# Substitutions in a minibinder against a Streptomyces boncukensis terpene synthase

Target sequence: MSPDWRLRLLNNLRDYLSAYVTEAYYRRLNVVLPVENLLVHRRVCMAMEPSFDFIERVASGELADDARRALRPLADCTSDVLGAVNDVASYAREASHGDVHNLVMAFSREKGVTVTEAAQATVEFGNRRIRDLEFLTEQIHAHLPPDQRSMAEKFTENCRTWIRGYYEWALITHRFLVADH

Starting minibinder, 92 residues: MSEEEKEVKDFIKNLKEEMEKNPEKFEKQLEKEAKPFLGKDLEKYKEKLKNPKVRESFIEFLEIAAEVSIEMGVSYEEFLKLIFPPILAILL

Structure prediction before any mutation:
């Protein structure tokens, strides 16, 4: 992989570790983020950016800067889905440890609803981001040069496989499968 | 501080040496350090790392993660969390 890729991974790992420190600071001061700010923070503190760098390494190949930029909204959909799955699966444990950076809690506060209703809203949010990912896949891939399109297809398929694998891992598959009926 | 840096450096050094000289010890050492963080995903991780290309990529990732961890002065446990996030294990 190129020196640019290595520098990108290094910087993304620094951001991940810095977000871990920032999250501890927010918890200590009881800072609660609005949903939109929490989504941005979750992408960093869940190691999403280093993971996307790794997809380029092992699956798609190193994307051109224009192609990587075009795929950003699709990568953000992937991050949002994984964050929603994680937060529904981990809500009770995170709340018991005083961790306030959870999408279920953020939706509960924003919408003024019960935790059960907020968990359902978090599931529905994840489902909307999956639909957005499918729409963006069609829109983005068609506008890429053929060599970059092939790489983007591999990148996107890895994102889909990752989402499916994480649902199965997180034991949230029961709820999503039932809810999709 | 210097104890934490030594642990990170020793882990990377030992893992690289075992990967080249003794694949069986490499897997045992990885399993020992990864099990508390990966749980039941550990077997998926081990299976993916049988591919030499994936192993080389993983070692490169570990070296960069070690550099960041030492620079920021994180604990050895925090370093292990950086390199064994459950979400990354599924990706491999």
């Amino acid at each position: 992989m190129s020196p640019d890729w290595r520098l990108r991974l290094l910087n993304n790992l620094r951001d991940y570790l810095s977000a871990y420190v920032t999250e501890a600071y927010y918890r200590r001061l009881n800072v609660v983020l609005p949903v939109e700010n929490l989504l941005v923070h979750r992408r960093v503190c869940m190691a999403m950016e280093p993971s996307f760098d790794f997809i380029e390494r092992v699956a798609s190949g190193e994307l051109a800067d224009d192609a990587r930029r075009a795929l950003r909204p699709l990568a953000d959909c992937t991050s949002d889905v994984l964050g929603a799955v994680n937060d529904v699966a981990s809500y009770a444990r995170e709340a018991s440890h005083g961790d306030v950076h959870n999408l279920v809690m953020a939706f509960s506060r924003e919408k003024g609803v019960t935790v059960t209703e907020a968990a359902q809203a978090t599931v529905e949010f994840g489902n909307r981001r999956i639909r957005d990912l499918e729409f963006l896949t069609e829109q983005i891939h068609a506008h890429l040069p053929p060599d970059q399109r092939s790489m983007a297809e591999k990148f996107t398929e890895n994102c889909r496989t990752w989402i499916r694998g994480y649902y199965e891992w997180a034991l949230i598959t029961h709820r999503f499968l039932v809810a999709d009926h | 501080m210097s104890e934490e840096e030594k642990e990170v450096k020793d882990f990377i050094k030992n893992l690289k040496e075992e990967m080249e000289k003794n694949p069986e010890k490499f897997e045992k050492q990885l399993e020992k350090e990864a099990k508390p963080f990966l749980g039941k995903d550990l077997e998926k991780y081990k299976e993916k790392l049988k591919n030499p290309k994936v192993r080389e990529s993983f070692i490169e990732f570990l070296e960069i993660a070690a550099e960041v961890s030492i620079e920021m002065g994180v604990s050895y446990e925090e370093f292990l969390k950086l390199i064994f996030p459950p979400i990354l294990a599924i990706l491999l």

The site on the terpene synthase was largely helical and combined hydrophobic side chains with arginines. Binder helix 4 laid Phe61, Ile64, Val68 and Met72 along the target's Leu9, Leu10, Leu13 and Leu17, while its Glu60 formed salt bridges to target Arg6 and Arg57, and its Glu71 to target Arg14. Binder helix 5 reached the target's Tyr16, Leu17, Phe54 and Trp162.

All structures and binding changes described here were computed, and none was measured. Each step altered the incumbent, the best binder up to that point, and was compared with it.

## Helix 4 and outlying positions

Step 1 combined p.Lys40Arg, p.Val68Ile and p.Ile87Glu, and the binder was predicted to grip the target more loosely. Of these binder positions, only Val68 had made steady contact, against target Leu10, Leu13, Arg14 and Leu17. The variant could not be placed reliably, and the loss could not be assigned to any one substitution.

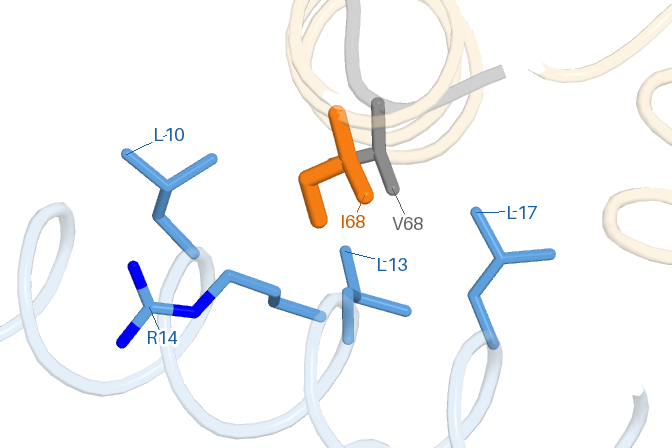
The p.Val68Ile substitution beside target Leu10, Leu13, Arg14 and Leu17, with the old side chain gray, the new one orange and target residues blue. Only one of the repeated predictions is pictured each time, with dashes for its possible hydrogen bonds; a bond that most other predictions lack is treated as absent in the text.

In step 2, predicted affinity fell after p.Asp41Glu. Asp41, in binder helix 3, had only grazed target Trp169, and the variant had no dependable pose. That faint contact did not explain the cost of a slightly longer acid.

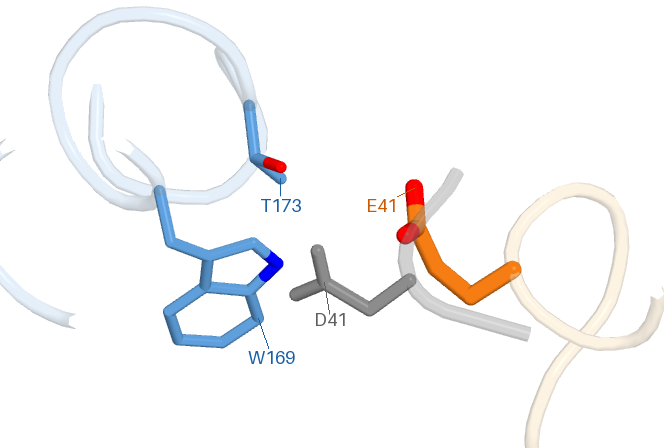
The p.Asp41Glu substitution near target Trp169 and Thr173.

With p.Glu78Asp in place in step 3, modelled binding was about the same. Neither acid at this helix 5 position touched the target steadily, which probably made its length unimportant. The incumbent was retained.

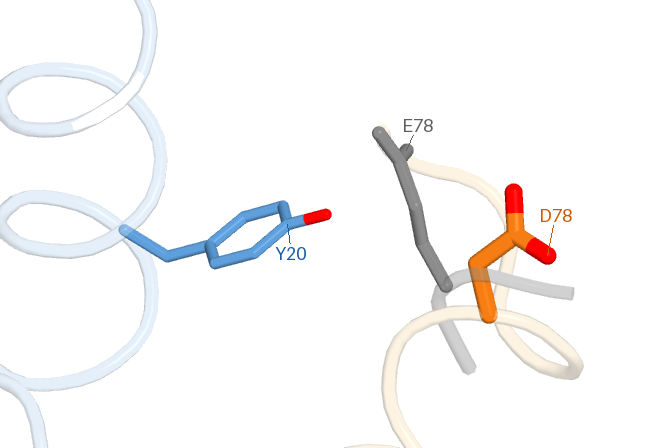
The p.Glu78Asp substitution near target Tyr20.

Step 4, p.Leu82Met, preserved predicted affinity and was not adopted. Methionine lay against target Tyr16 and Leu17 just as leucine had, suggesting that either flexible hydrophobic side chain could serve this part of helix 5.

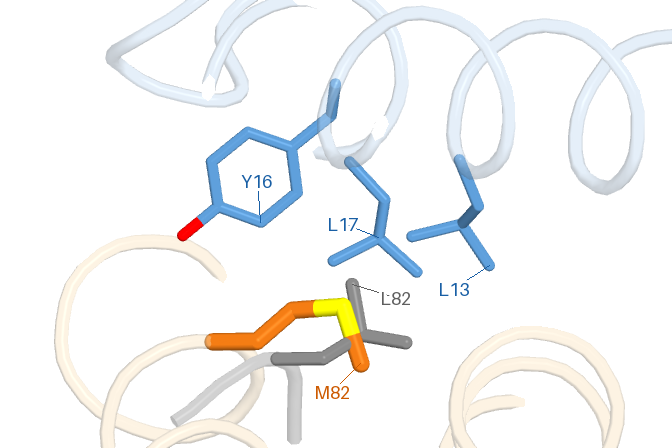
The p.Leu82Met substitution with target Leu13, Tyr16 and Leu17.

Step 5, p.Val68Ser, gave a binder computed to be looser than the incumbent. Valine had rested among target Leu10, Leu13, Arg14 and Leu17, whereas the serine variant settled into no clear position. A small polar side chain probably covered these leucines poorly and left its hydroxyl without a partner.

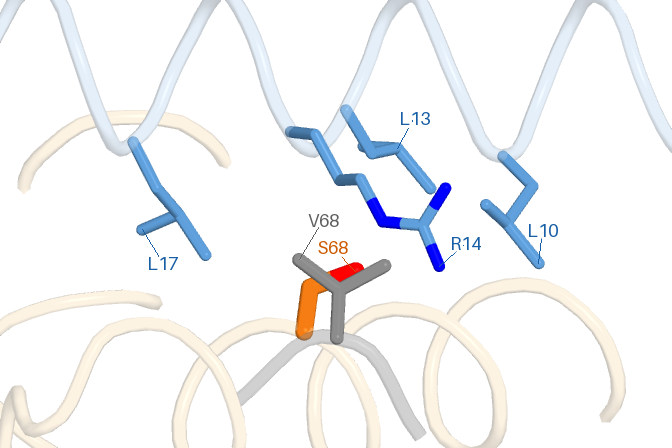
The p.Val68Ser variant laid onto the earlier pose, with target Leu10, Leu13, Arg14 and Leu17.

Once p.Val68Ile, p.Leu82His and p.Leu88Ala were made in step 6, the predicted grip weakened, and the pose was uncertain. Binder Leu88 had lacked steady contact, but the other substitutions added bulk against the target's leucines and polarity beside its Tyr16 and Leu17. Isoleucine at position 68 had now appeared in two weaker variants, though never alone.

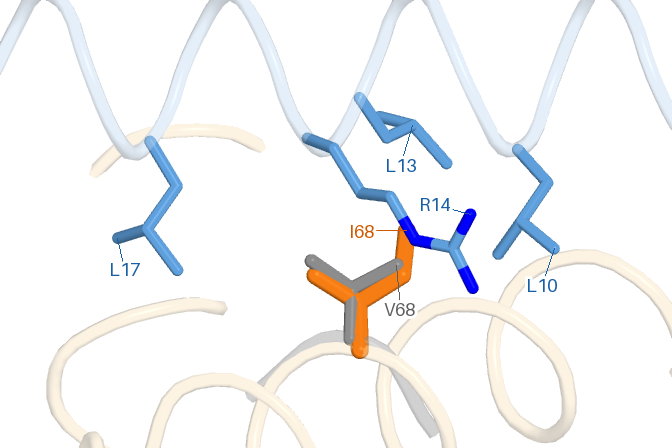
The p.Val68Ile substitution with target Leu10, Leu13, Arg14 and Leu17.

In step 7, computed affinity was reduced by p.Glu60Lys, p.Ile64Thr and p.Leu91Phe together, and no trustworthy complex emerged. Lysine reversed a charge that had paired with target Arg6 and Arg57. Threonine brought polarity to the target's Leu9, Leu10 and Leu13, and phenylalanine enlarged a residue lying against target Phe54. Any of these could have contributed, and the starting design remained the incumbent.

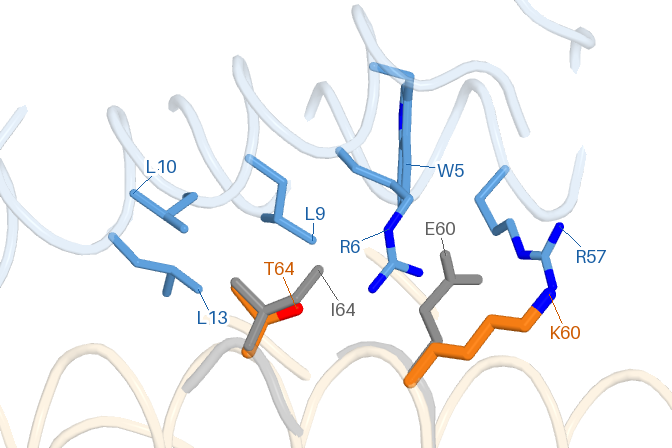
The p.Ile64Thr and p.Glu60Lys substitutions laid onto the earlier pose, with target Trp5, Arg6, Leu9, Leu10, Leu13 and Arg57.

## Helix 5 and the target's aromatic surface

With p.Ala89Pro in step 8, predicted binding was much stronger, and the variant became the incumbent. Alanine had made no steady contact, whereas proline packed against target Tyr166. Binder Lys53 and Ser57 also gained target Val58, and binder Glu60 gained target Trp5, while some contacts with target Leu13 and Leu17 lapsed. Proline rings pack well on aromatic faces and can bend helices, so the gain may have reflected both local fit and a reseating of the binder.

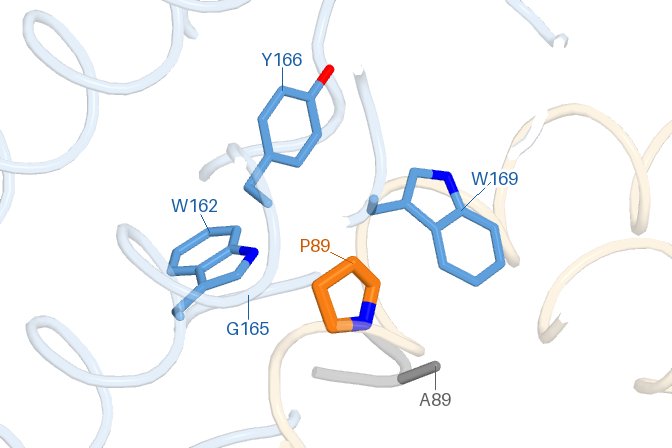
The p.Ala89Pro substitution, with the old binder laid onto the new pose, near target Trp162, Gly165, Tyr166 and Trp169.

Step 9, p.Ile90Ala, left predicted affinity greatly diminished. Isoleucine had fitted among target Ser51, Phe54, Ile55 and Trp162, with a backbone hydrogen bond to target Asn158. Alanine kept that bond but lost Ser51 and Phe54, and the backbone bond from binder Pro86 to target Trp162 disappeared. The methyl group apparently underfilled a hydrophobic pocket.

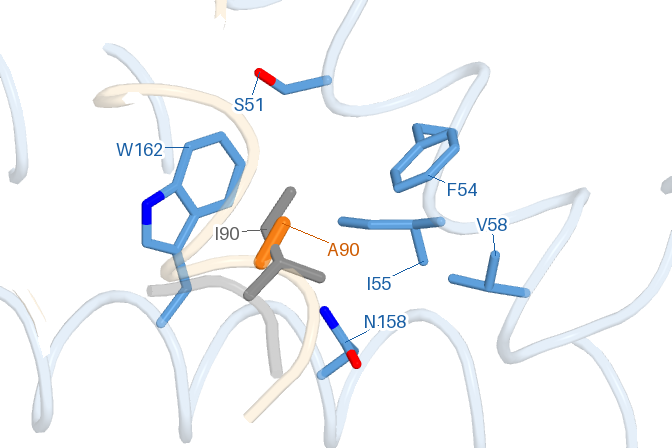
The p.Ile90Ala substitution among target Ser51, Phe54, Ile55, Asn158 and Trp162.

Step 10, p.Ile90Phe, yielded a binder expected to be far looser, with no well-defined placement. The rigid ring was probably too large or the wrong shape for the space between target Phe54, Ile55 and Trp162 that isoleucine had occupied.

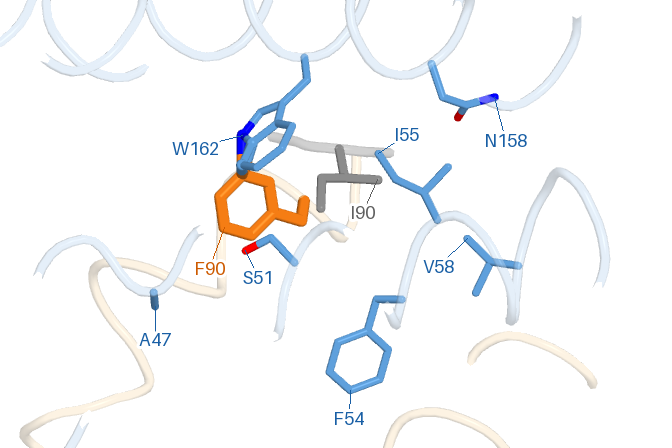
The p.Ile90Phe substitution among target Ser51, Phe54, Ile55, Asn158 and Trp162.

Once p.Leu82Pro was made in step 11, the modelled grip was much weaker and the pose unreliable. In the incumbent, Leu82 had packed against target Tyr16 and Tyr20 and formed a backbone hydrogen bond to Tyr16. Unlike the methionine tolerated earlier, proline shortened the side chain's reach and may have distorted helix 5.

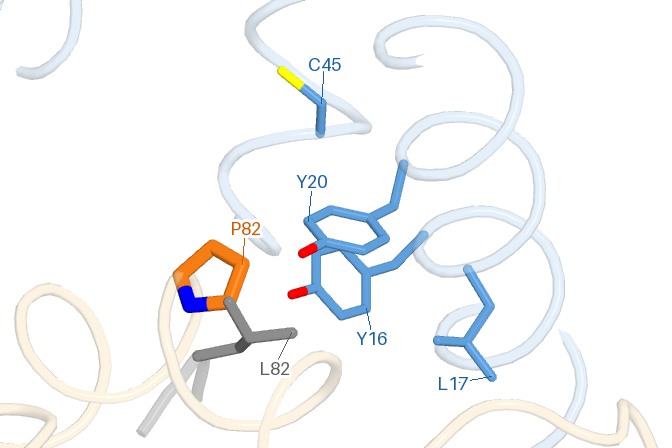
The p.Leu82Pro substitution near target Tyr16, Leu17, Tyr20 and Cys45.

In step 12, predicted affinity dropped sharply after p.Pro89Phe. Phenylalanine touched target Trp162, Gly165 and Trp169 as well as Tyr166, but the binder lost contacts with target Val58 and Ala47. Broader local contact thus brought no benefit, perhaps because the seating of the binder depended on proline's compact ring and backbone constraint.

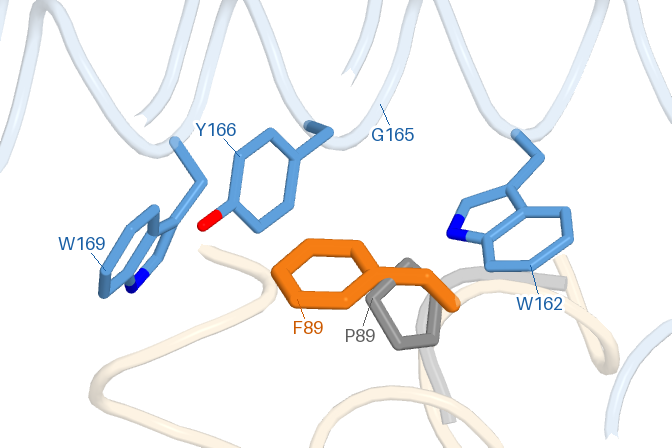
The p.Pro89Phe substitution with target Trp162, Gly165, Tyr166 and Trp169.

With p.Pro86Ile in step 13, computed binding was stronger, and this variant replaced the incumbent. Binder position 86 exchanged target Ala47 for Met46 and kept its backbone hydrogen bond to target Trp162. Binder Ile83 took up Ala47 and binder Pro85 met target Trp169, although the bond from binder Leu82 to target Tyr16 was lost. The longer hydrophobic side chain, or the removal of one of two adjacent prolines, may have let the helix settle better.

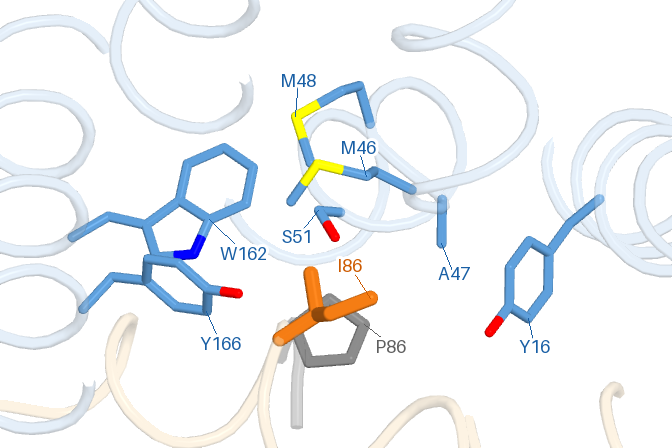
The p.Pro86Ile substitution near target Tyr16, Met46, Ala47, Trp162 and Tyr166.

Step 14, p.Ile83Arg, severely lowered predicted affinity. Isoleucine had packed against target Tyr16 and Ala47, and the arginine variant could not be positioned with any certainty. A long, charged side chain was probably hard to bury on this nonpolar patch.

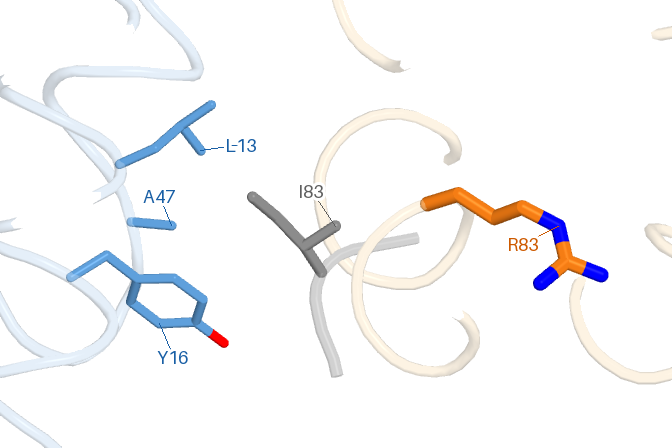
The p.Ile83Arg variant laid onto the earlier pose, with target Leu13, Tyr16 and Ala47.

## Packing across helices 4 and 5

Step 15 combined p.Phe58Met, p.Phe79Leu and p.Leu91Arg, giving a binder predicted to be much looser. Met58 still reached target Phe54, but Leu79 lost the phenylalanine's contacts with target Leu13, Tyr16 and Leu17, and Arg91 no longer held target Phe54. New backbone bonds to target Trp169 and Tyr16 did not compensate. Lost hydrophobic packing was a plausible cause, though the substitutions were not separated.

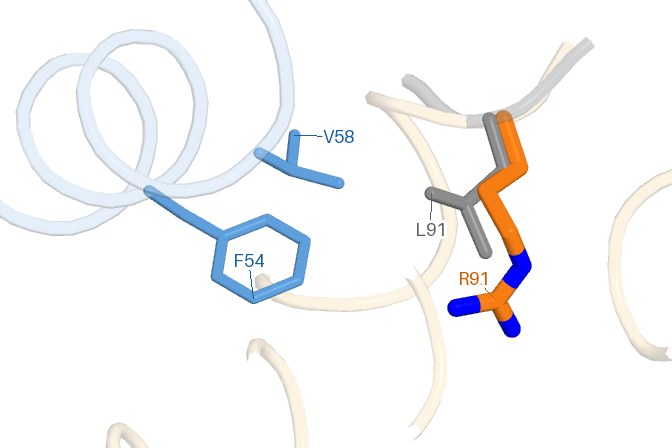
The p.Leu91Arg substitution near target Phe54 and Val58.

Once p.Ser57Gly, p.Met72Phe and p.Ile87Val were made in step 16, the binder was expected to grip about as tightly as the incumbent, which stayed. Glycine gave up serine's hydrogen bonds to target Arg57. Phe72 added target Ser18 to methionine's contacts with Arg14 and Leu17, and Val87 packed on target Phe54, which isoleucine had only brushed. Gains and losses may have cancelled.

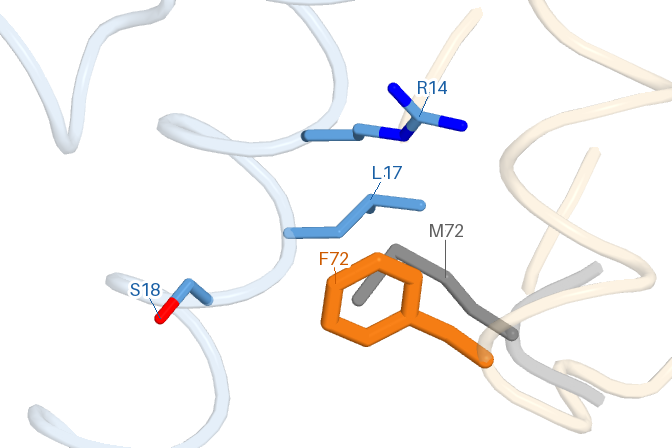
The p.Met72Phe substitution with target Arg14, Leu17 and Ser18.

In step 17, modelled affinity was greatly reduced after p.Ile90Val. Valine still touched target Ser51, Phe54, Ile55 and Trp162, but the backbone bond to target Asn158 was lost, and binder Ser57 and Phe61 also shed contacts. Taken with the alanine and phenylalanine results, this suggested a pocket so closely matched to isoleucine that even one carbon mattered.

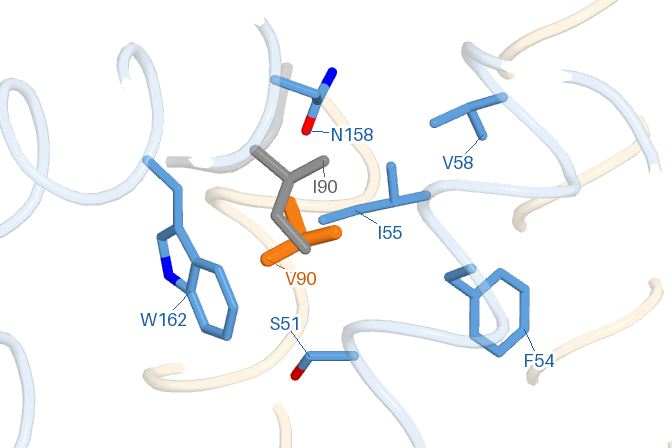
The p.Ile90Val substitution among target Ser51, Phe54, Ile55, Asn158 and Trp162.

With p.Ala34Val, p.Ile64Val and p.Met72Phe in step 18, predicted binding was stronger, and all were carried forward. Position 34, in binder helix 2, made no steady contact before or after. Val64 kept target Arg6, Leu9 and Leu10 and traded Trp5 for Leu13, while Phe72 again reached target Ser18. Binder Leu91 gained target Val58, as binder Ser57 lost that contact and a hydrogen bond to target Arg57. Helix 4 may have fitted better, but no single substitution could be credited, and Phe72 had also appeared in a neutral combination.

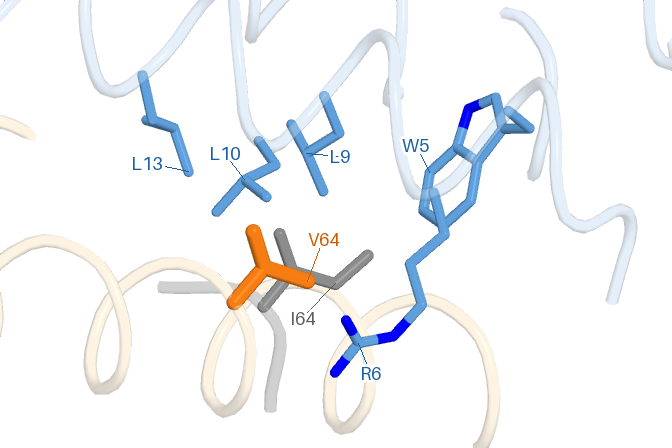
The p.Ile64Val substitution with target Trp5, Arg6, Leu9, Leu10 and Leu13.

## The assembled interface

The best design overall came from step 18 and carried p.Ala34Val, p.Ile64Val, p.Met72Phe, p.Pro86Ile and p.Ala89Pro. It was predicted to bind far more tightly than the starting design, with a confidently modelled interface.

Final sequence: MSEEEKEVKDFIKNLKEEMEKNPEKFEKQLEKEVKPFLGKDLEKYKEKLKNPKVRESFIEFLEVAAEVSIEFGVSYEEFLKLIFPIILPILL

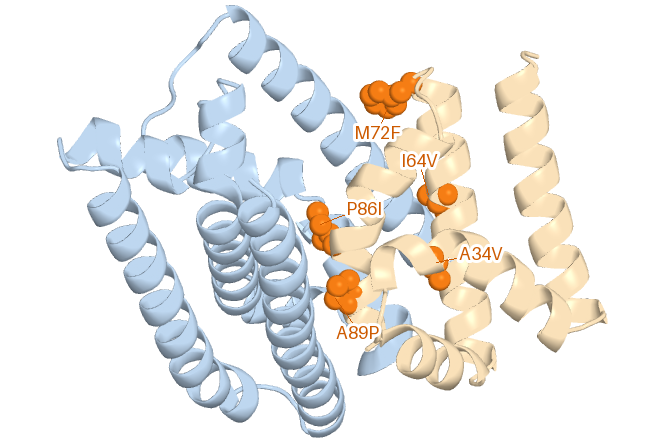
The whole final complex, with the target pale blue, the binder pale orange and side chains that differ from the start as orange spheres.

## What the target wants from a binder

The predictions favored precise hydrophobic fit on binder helix 5. Position 90 needed isoleucine among target Ser51, Phe54, Ile55 and Trp162. Position 89 did best with proline against target Gly165 and Tyr166, and position 86 preferred isoleucine, beside target Met46, to proline. Nonpolar residues suited positions 82 and 83, near target Tyr20, Tyr16 and Ala47, with leucine and methionine interchangeable at 82 in the starting design. Phe79 and Leu91 also appeared worth keeping, although they were changed only in combinations.

On binder helix 4, the favored design laid Phe61, Val64, Val68 and Phe72 along the target's leucines. Its Glu60, Glu63 and Glu67 paired with target Arg6, and its Glu71 with target Arg14, though none of these acids was tested alone.

The models disfavored alanine, valine or phenylalanine at binder position 90, phenylalanine at 89, proline at 82, arginine at 83, serine at 68 and, for unclear reasons, glutamate at 41. Overall, they favored nonpolar side chains of closely matched size on the target's leucines and aromatic rings, with acids facing its arginines.